# Fitting a minibinder to a DUF1398 protein

A surface that mixes exposed charges with small nonpolar patches poses a chemical problem: a binder must cover the patches while compensating any polar group it takes from water. The target here was a DUF1398 domain-containing protein from Paracidobacterium acidisoli, and the binder a helical miniprotein of 94 residues.

Target sequence: MNEATVHELIDKALAGKITFPEVLATLSRNEVESYHVDFLRNEFRYYRSNGESLVTSVPLVHDRVAPAFSAEKLDAINRKVQSGEWSFADFVRESTAAAGCAYYMVYLNGKKVRYFGRDGDEHVQYFPGSR

Starting binder: NKEEEEEKKKIEKIKKEVIKILEELIKEAEELKKETKDKEDKEEAEEILEQFSAFKKKAEEREDLETVLDGYEFVKEPAKESVENLKERVKKNQ

Folding the sequences together gives this model.
Amino acid sequence: MNEATVHELIDKALAGKITFPEVLATLSRNEVESYHVDFLRNEFRYYRSNGESLVTSVPLVHDRVAPAFSAEKLDAINRKVQSGEWSFADFVRESTAAAGCAYYMVYLNGKKVRYFGRDGDEHVQYFPGSR
Amino acid sequence: NKEEEEEKKKIEKIKKEVIKILEELIKEAEELKKETKDKEDKEEAEEILEQFSAFKKKAEEREDLETVLDGYEFVKEPAKESVENLKERVKKNQ
């Protein structure tokens, strides 16, 4: 999986053209097992099962990551994304400024997302149907 | 022209299949929600239903082959797997 393919995927998600489950399906076909979104650096980092990795910068639009982390706000934000009310761009804006998410890891085999605040607080959310 | 018409036909054919699979999965998840007495299984069924309903609405609006194919890849296996996993958990908890 190359950098151009990753950027096309991210751009489609930011534009609201595809959903998170579709992103995961594409990444799984490309043998990605996990990836990291870092809002402090605006970087995406992908890990493939064969040990290959890719880091790329994405000019995400968001305010300063709030110093206080709120798992409750993250859950509310994710419900709006799952309902289709909010796009990935809305998630980027709200998870940083409102919920204090500094970065998160998506685990395709573990079927969960781990969100982290600036002080190391953590919240875990499983994919629907994966608990 | 002929190429555009053939692509539109392909798009509509794939969209119909995606929507058909989603409707079947939504129906199955609704039945699982009604059958289970387990609070967590019921909440998972509700999450699946919300996700698939939102996805179906988006899939109905798609007009380009690339995103229609992206949608097909989701319903082909991951969406079915989510419902099958819930079904197995509902059976275990009965």

All structures and outcomes were computed from modelled interfaces, and none was measured. Each mutant was compared with its parent, the best design up to that point. Substitutions always refer to the binder.

## Phe74 to Arg

Phe74, in helix 3, rested against target Pro21. Per the model, binding fell steeply with arginine there. No reliable pose emerged, plausibly because a flexible, charged chain is a poor cover for proline's nonpolar ring.

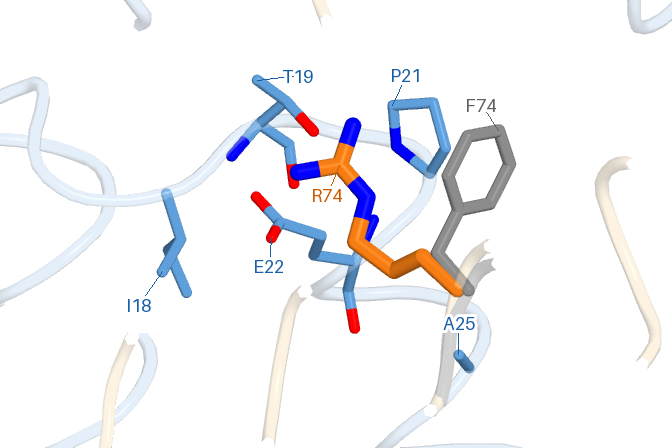
Phe74 (gray) to Arg (orange), overlaid on the parent's pose, with target residues including Pro21 and Glu22 in blue. Here and below, any dashes link polar atoms that lie close in one sampled model; the text counts only contacts that most of the models share.

## Asp70 to Trp

Asp70, in helix 3, formed a salt bridge with target Lys12 and touched Ile18. The mutant's predicted interaction was weakened. Tryptophan spread over target Glu8, Leu9, Lys12 and Ile18, while binder Asp64 took up the salt bridge. The bulky ring may have been awkward among these charges.

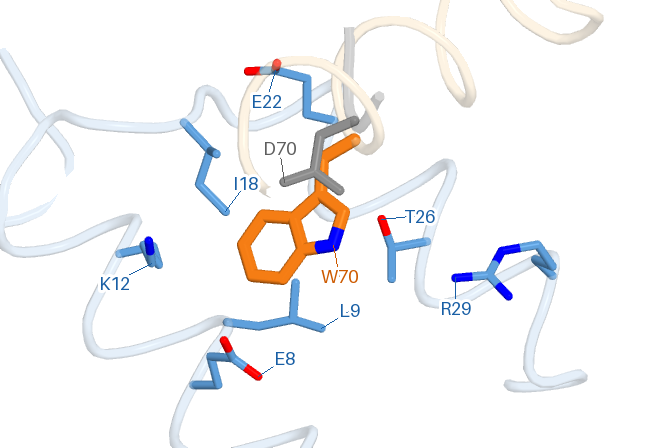
Asp70 to Trp, near target Glu8, Leu9, Lys12 and Ile18.

## Glu47 to Trp, Glu50 to Arg, Gln51 to Arg

In helix 2, Glu47 paired with target Arg131, Glu50 touched Ser83, and Gln51 met Pro21 and Pro128. The modelled hold became far looser, with no dependable pose. Added positive charge may have been unwelcome, but no single substitution could be blamed.

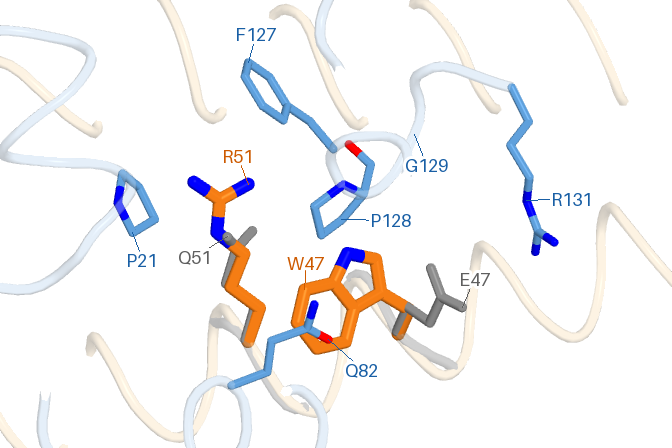
Glu47 to Trp and Gln51 to Arg, overlaid on the parent's pose near target Pro21, Pro128 and Arg131.

## Glu47 to Arg, Arg62 to Glu, Glu73 to Lys

These residues formed salt bridges with target Arg131, Glu22 and Arg29, respectively. Predicted binding was judged far worse, and the model could not place the binder confidently. Each reversal would set like charges together, a likely collective cause.

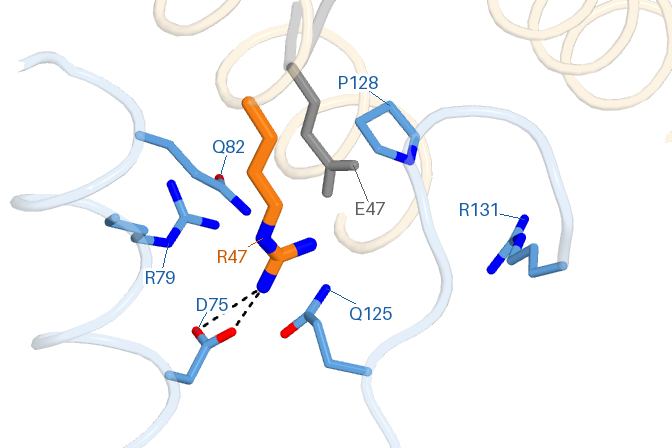
Glu47 to Arg, near target Arg79, Pro128 and Arg131.

## Phe74 to Leu

Leucine replaced the ring lying on target Pro21. Recognition was expected to deteriorate sharply, and the pose was again uncertain. Nonpolar character alone seemed insufficient; a flat aromatic face probably suits proline better.

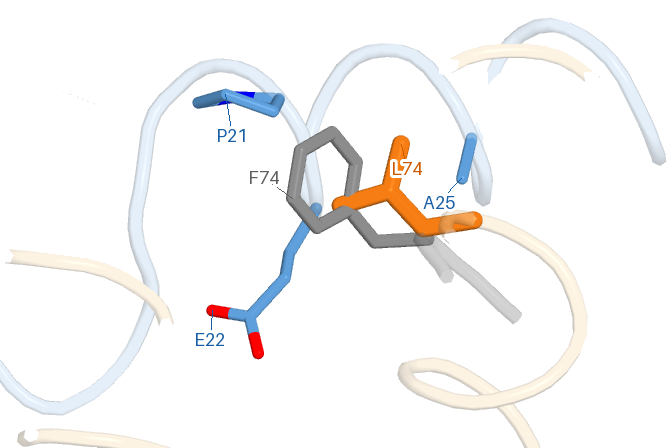
Phe74 to Leu, near target Pro21, Glu22 and Ala25.

## Lys10 to Leu

Lys10, in helix 1, had no persistent target contact. The mutant was predicted to be a better binder and became the parent. Leucine made no steady contact either, although binder Asp70 shifted from target Lys12 toward Ala25 and Arg29. The effect was presumably indirect, perhaps through a steadier fold.

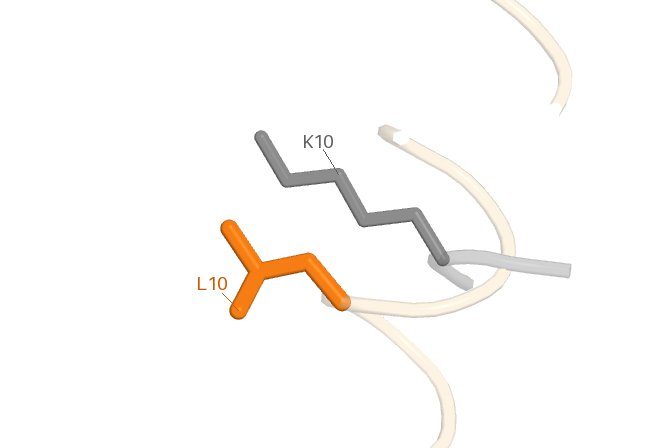
Lys10 to Leu, with no target residue close enough to draw.

## Lys58 to Ala

Lys58, in helix 2, leaned on target Thr19. Modelled binding moved neither up nor down, so the parent stayed. Alanine only grazed Thr19, suggesting that the long side chain had contributed little.

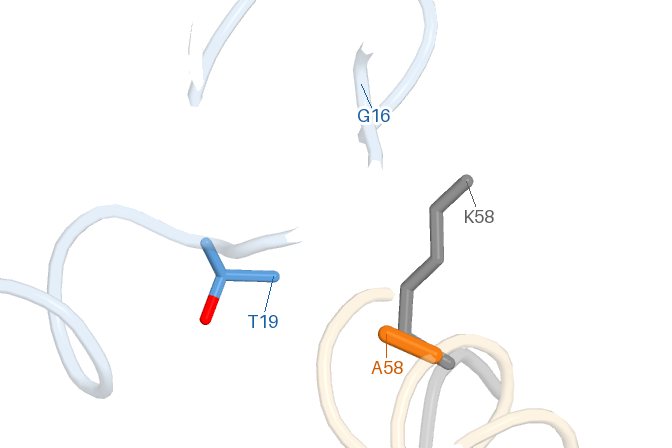
Lys58 to Ala, near target Gly16 and Thr19.

## Arg62 to Met

Arg62, in the loop before helix 3, hydrogen-bonded to the backbone of target Lys17 and paired with Glu22. The computed interaction was greatly weakened, leaving no trustworthy pose. Methionine is long but lacks arginine's charge and hydrogen-bond donors, which probably mattered.

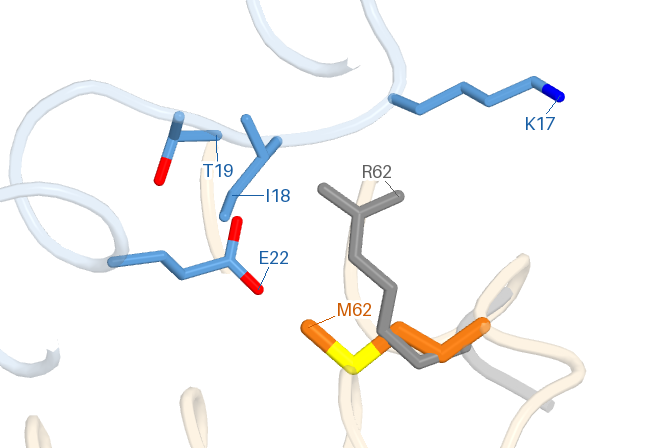
Arg62 to Met, near target Lys17 and Glu22.

## Ile48 to Val

Ile48, in helix 2, lay against target Pro128 and Gly129. The predicted hold tightened, and this mutant became the parent. Valine kept only the Pro128 contact, while binder Thr67 gained one with target Glu22. The shorter side chain may have let the helices settle more comfortably.

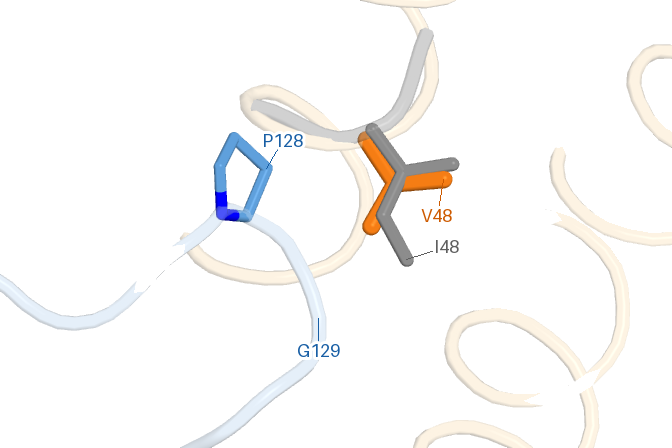
Ile48 to Val, near target Pro128 and Gly129.

## Arg62 to Tyr

Arg62 still linked the target's Lys17 backbone and Glu22. With tyrosine, modelled binding was judged far worse. The new residue touched and hydrogen-bonded to Glu22, but both the salt bridge and the backbone bond were gone. A neutral hydroxyl apparently could not replace the charged guanidinium group.

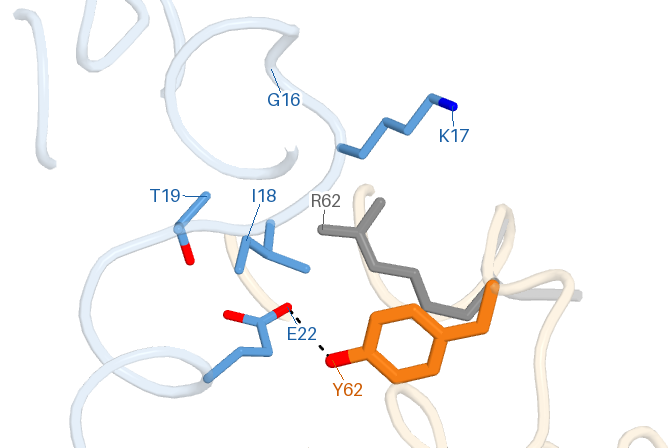
Arg62 to Tyr, near target Lys17 and Glu22.

## Glu44 to Trp, Glu47 to Gln, Thr67 to Val

Glu44, in helix 2, hydrogen-bonded to the backbone of target Gly129 and Ser130 and, like Glu47, paired with Arg131. Thr67, in helix 3, touched target Ile18 and Glu22. Recognition was expected to continue about unaltered, and the parent stayed. Trp44 covered target Gly129 through Arg131, Gln47 met Pro128, and Val67 kept threonine's contacts. New packing may have offset the lost polar bonds.

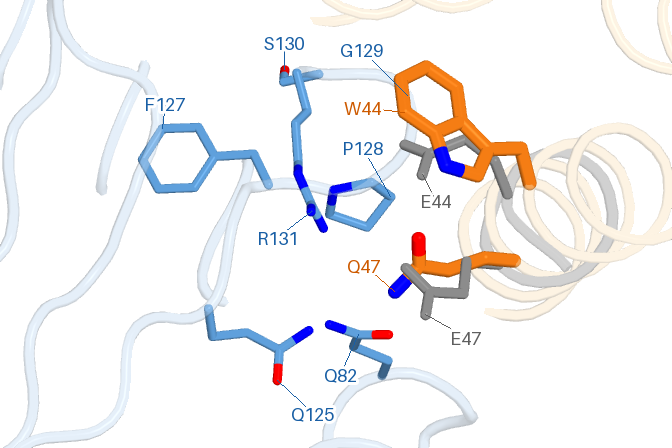
Glu44 to Trp and Glu47 to Gln, near target Pro128 through Arg131.

## Glu44 to Ser

Serine replaced the glutamate that engaged target Gly129 through Arg131. The prediction was a poorer binder. Serine scarcely reached Gly129, apparently offering neither glutamate's polar bonds nor tryptophan's packing.

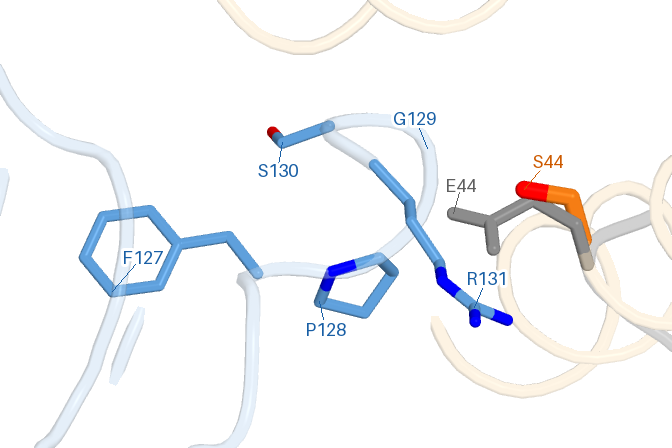
Glu44 to Ser, near target Gly129, Ser130 and Arg131.

## Phe55 to Leu, Lys58 to Ala, Asp70 to Ala

Phe55, in helix 2, touched target Pro21 and Glu22, and Lys58 touched Thr19. Asp70 lay against target Glu22 and Ala25, hydrogen-bonded to Thr26 and paired with Arg29. Per the model, binding rose, and all three substitutions were carried forward.

Leu55 and Ala70 both rested on target Glu22, Ala58 only brushed Thr19, and binder Thr67 gained a hydrogen bond to target Lys12. Removing bulk and a negative charge beside Glu22 may have helped. Lys58 to Ala had been neutral alone in an earlier parent, but the credit here could not be divided.

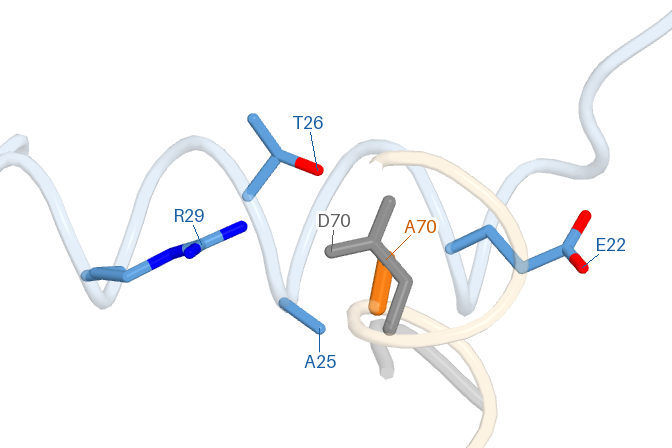
Asp70 to Ala, near target Glu22, Ala25, Thr26 and Arg29.

## Gly71 to Ile

Gly71, in helix 3, just skimmed target Glu22. The predicted interaction was severely weakened. Isoleucine pressed on Glu22, while binder Ala54 lost contact with target Ser83 and binder Thr67 lost its bond to target Lys12. A branched side chain probably crowded this close approach.

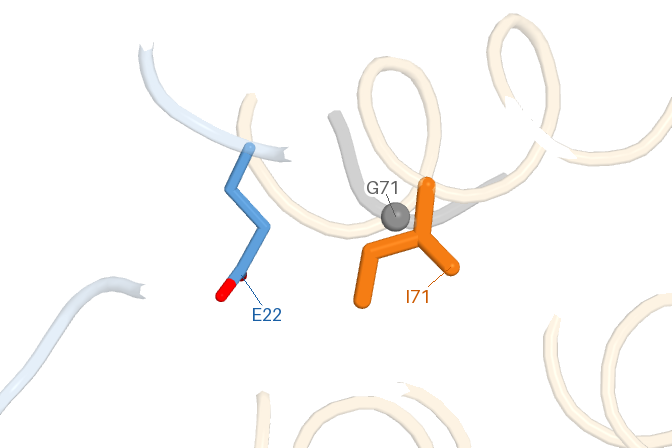
Gly71 to Ile, beside target Glu22.

## Arg62 to Tyr in the updated parent

Arg62 had retained its bonds to target Lys17 and Glu22. With tyrosine, the computed hold was looser. The ring again met Glu22 and donated a hydrogen bond, while binder Glu50 paired with target Arg79. That new salt bridge apparently did not make up for losing arginine's interactions.

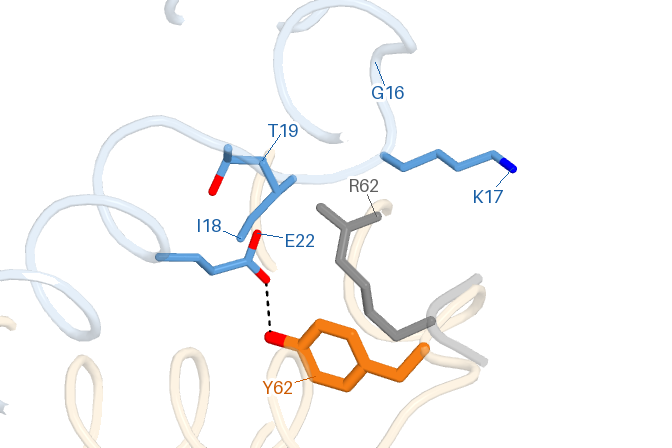
Arg62 to Tyr in the updated parent, near target Lys17 and Glu22.

## Thr67 to Val

Thr67 hydrogen-bonded to target Lys12 and touched Ile18. Predicted binding was judged equivalent, and threonine stayed. Similarly shaped valine packed against both residues, suggesting that the hydroxyl was dispensable.

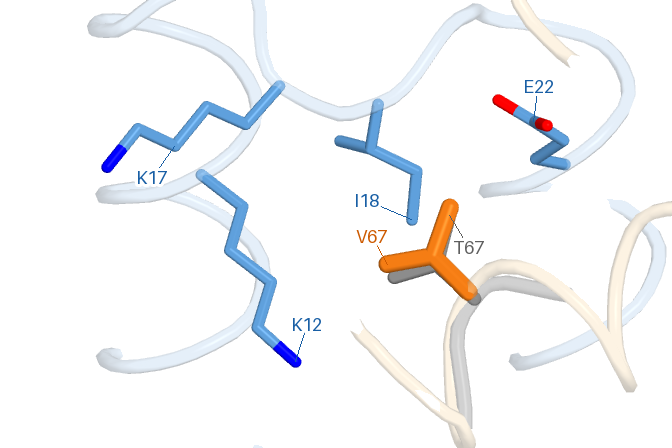
Thr67 to Val, near target Lys12 and Ile18.

## Ala29 to Ile, Asp64 to Glu, Gly71 to Ile

Binder Ala29, in helix 1, had no steady target contact, Asp64 in the loop paired with target Lys12, and Gly71 skimmed Glu22. Recognition was expected to deteriorate greatly. Ile29 remained off the interface, Glu64 kept the salt bridge, and Ile71 again pressed on target Glu22. Ile71 was the likeliest cause, given its effect alone.

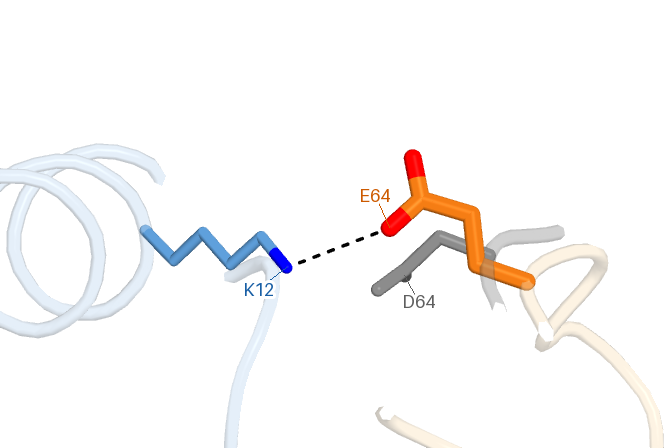
Asp64 to Glu, beside target Lys12.

## Ala70 to Met, Glu73 to Gln, Asn85 to Tyr

In helix 3, Ala70 touched target Glu22, Glu73 paired with Arg29, and Asn85 hydrogen-bonded to the backbone of Gly129 and Arg131. The mutant was predicted to be a far poorer binder. Met70 turned toward target Leu9 and Ile18, Gln73 touched Arg29 without a salt bridge, and Tyr85 covered Gly129 through Arg131 but lost the Gly129 bond. Added bulk and lost polar bonds may both have contributed.

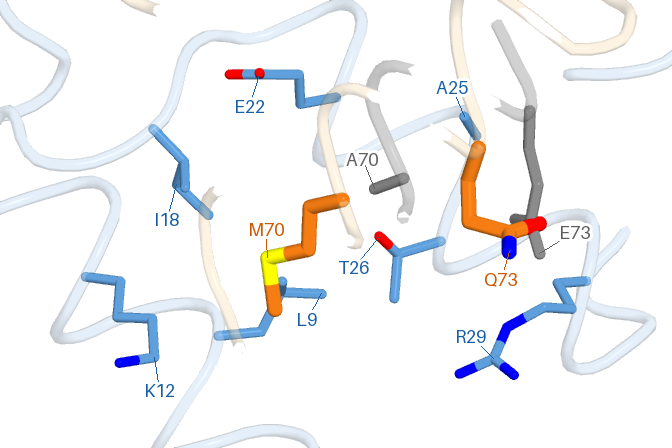
Ala70 to Met and Glu73 to Gln, near target Leu9, Ile18 and Arg29.

## Glu50 to Met, Ala58 to Val, Phe74 to Asn

Glu50 touched target Gln82 and Ser83, Ala58 brushed Thr19, and Phe74 covered Pro21. Modelled binding dropped steeply. Each new residue met the same partners, but binder Arg62 and Ser82 lost their bonds to the target backbone. Earlier results made the missing aromatic ring the leading suspect, though it was not isolated here.

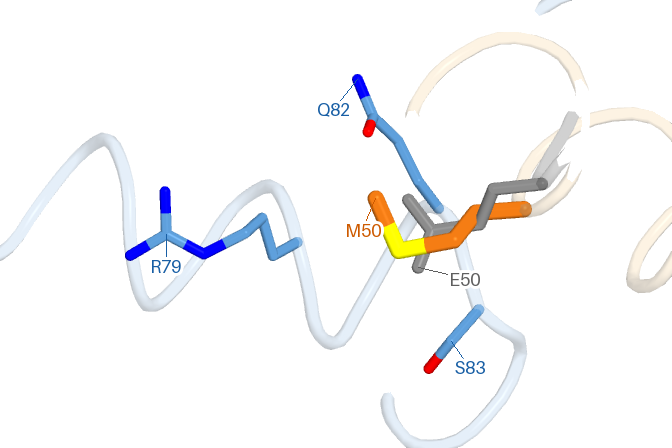
Glu50 to Met, near target Arg79, Gln82 and Ser83.

## What the predictions favor at this site

The best design carried Lys10 to Leu, Ile48 to Val, Phe55 to Leu, Lys58 to Ala and Asp70 to Ala. Its interface was modelled confidently, and its predicted binding was far better than the starting binder's.

Final binder: NKEEEEEKKLIEKIKKEVIKILEELIKEAEELKKETKDKEDKEEAEEVLEQFSALKKAAEEREDLETVLAGYEFVKEPAKESVENLKERVKKNQ

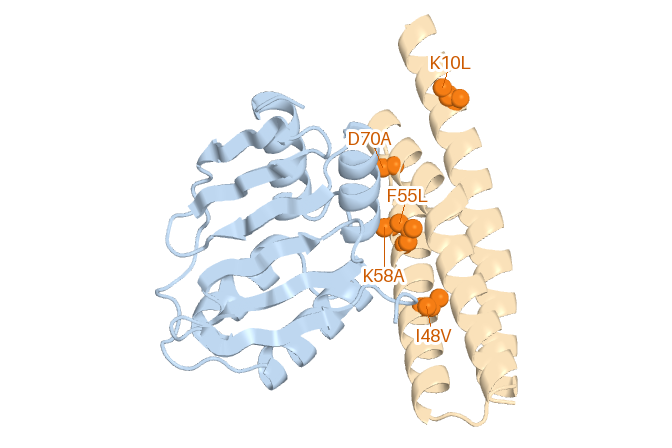
The final complex, with the target pale blue, the binder pale orange and the substituted side chains as orange spheres.

The predictions favored an aromatic phenylalanine at binder position 74 over target Pro21, and arginine at 62 to engage target Glu22 and the Lys17 backbone. Position 44 appeared to need enough reach to meet target Gly129 through Arg131. Binder Asp64, Glu66, Glu73 and Glu81 supplied salt bridges to target Lys12, Arg29 and Lys111, though their individual worth was not established.

Elsewhere, the model favored compact side chains: glycine at binder position 71, valine at 48 and, as a set, leucine at 55 with alanine at 58 and 70. Position 67 accepted threonine or valine, and leucine at 10 helped from outside the interface. The predictions argued against bulk at 70 or 71, reversing several paired charges together, and giving up Phe74 or Arg62.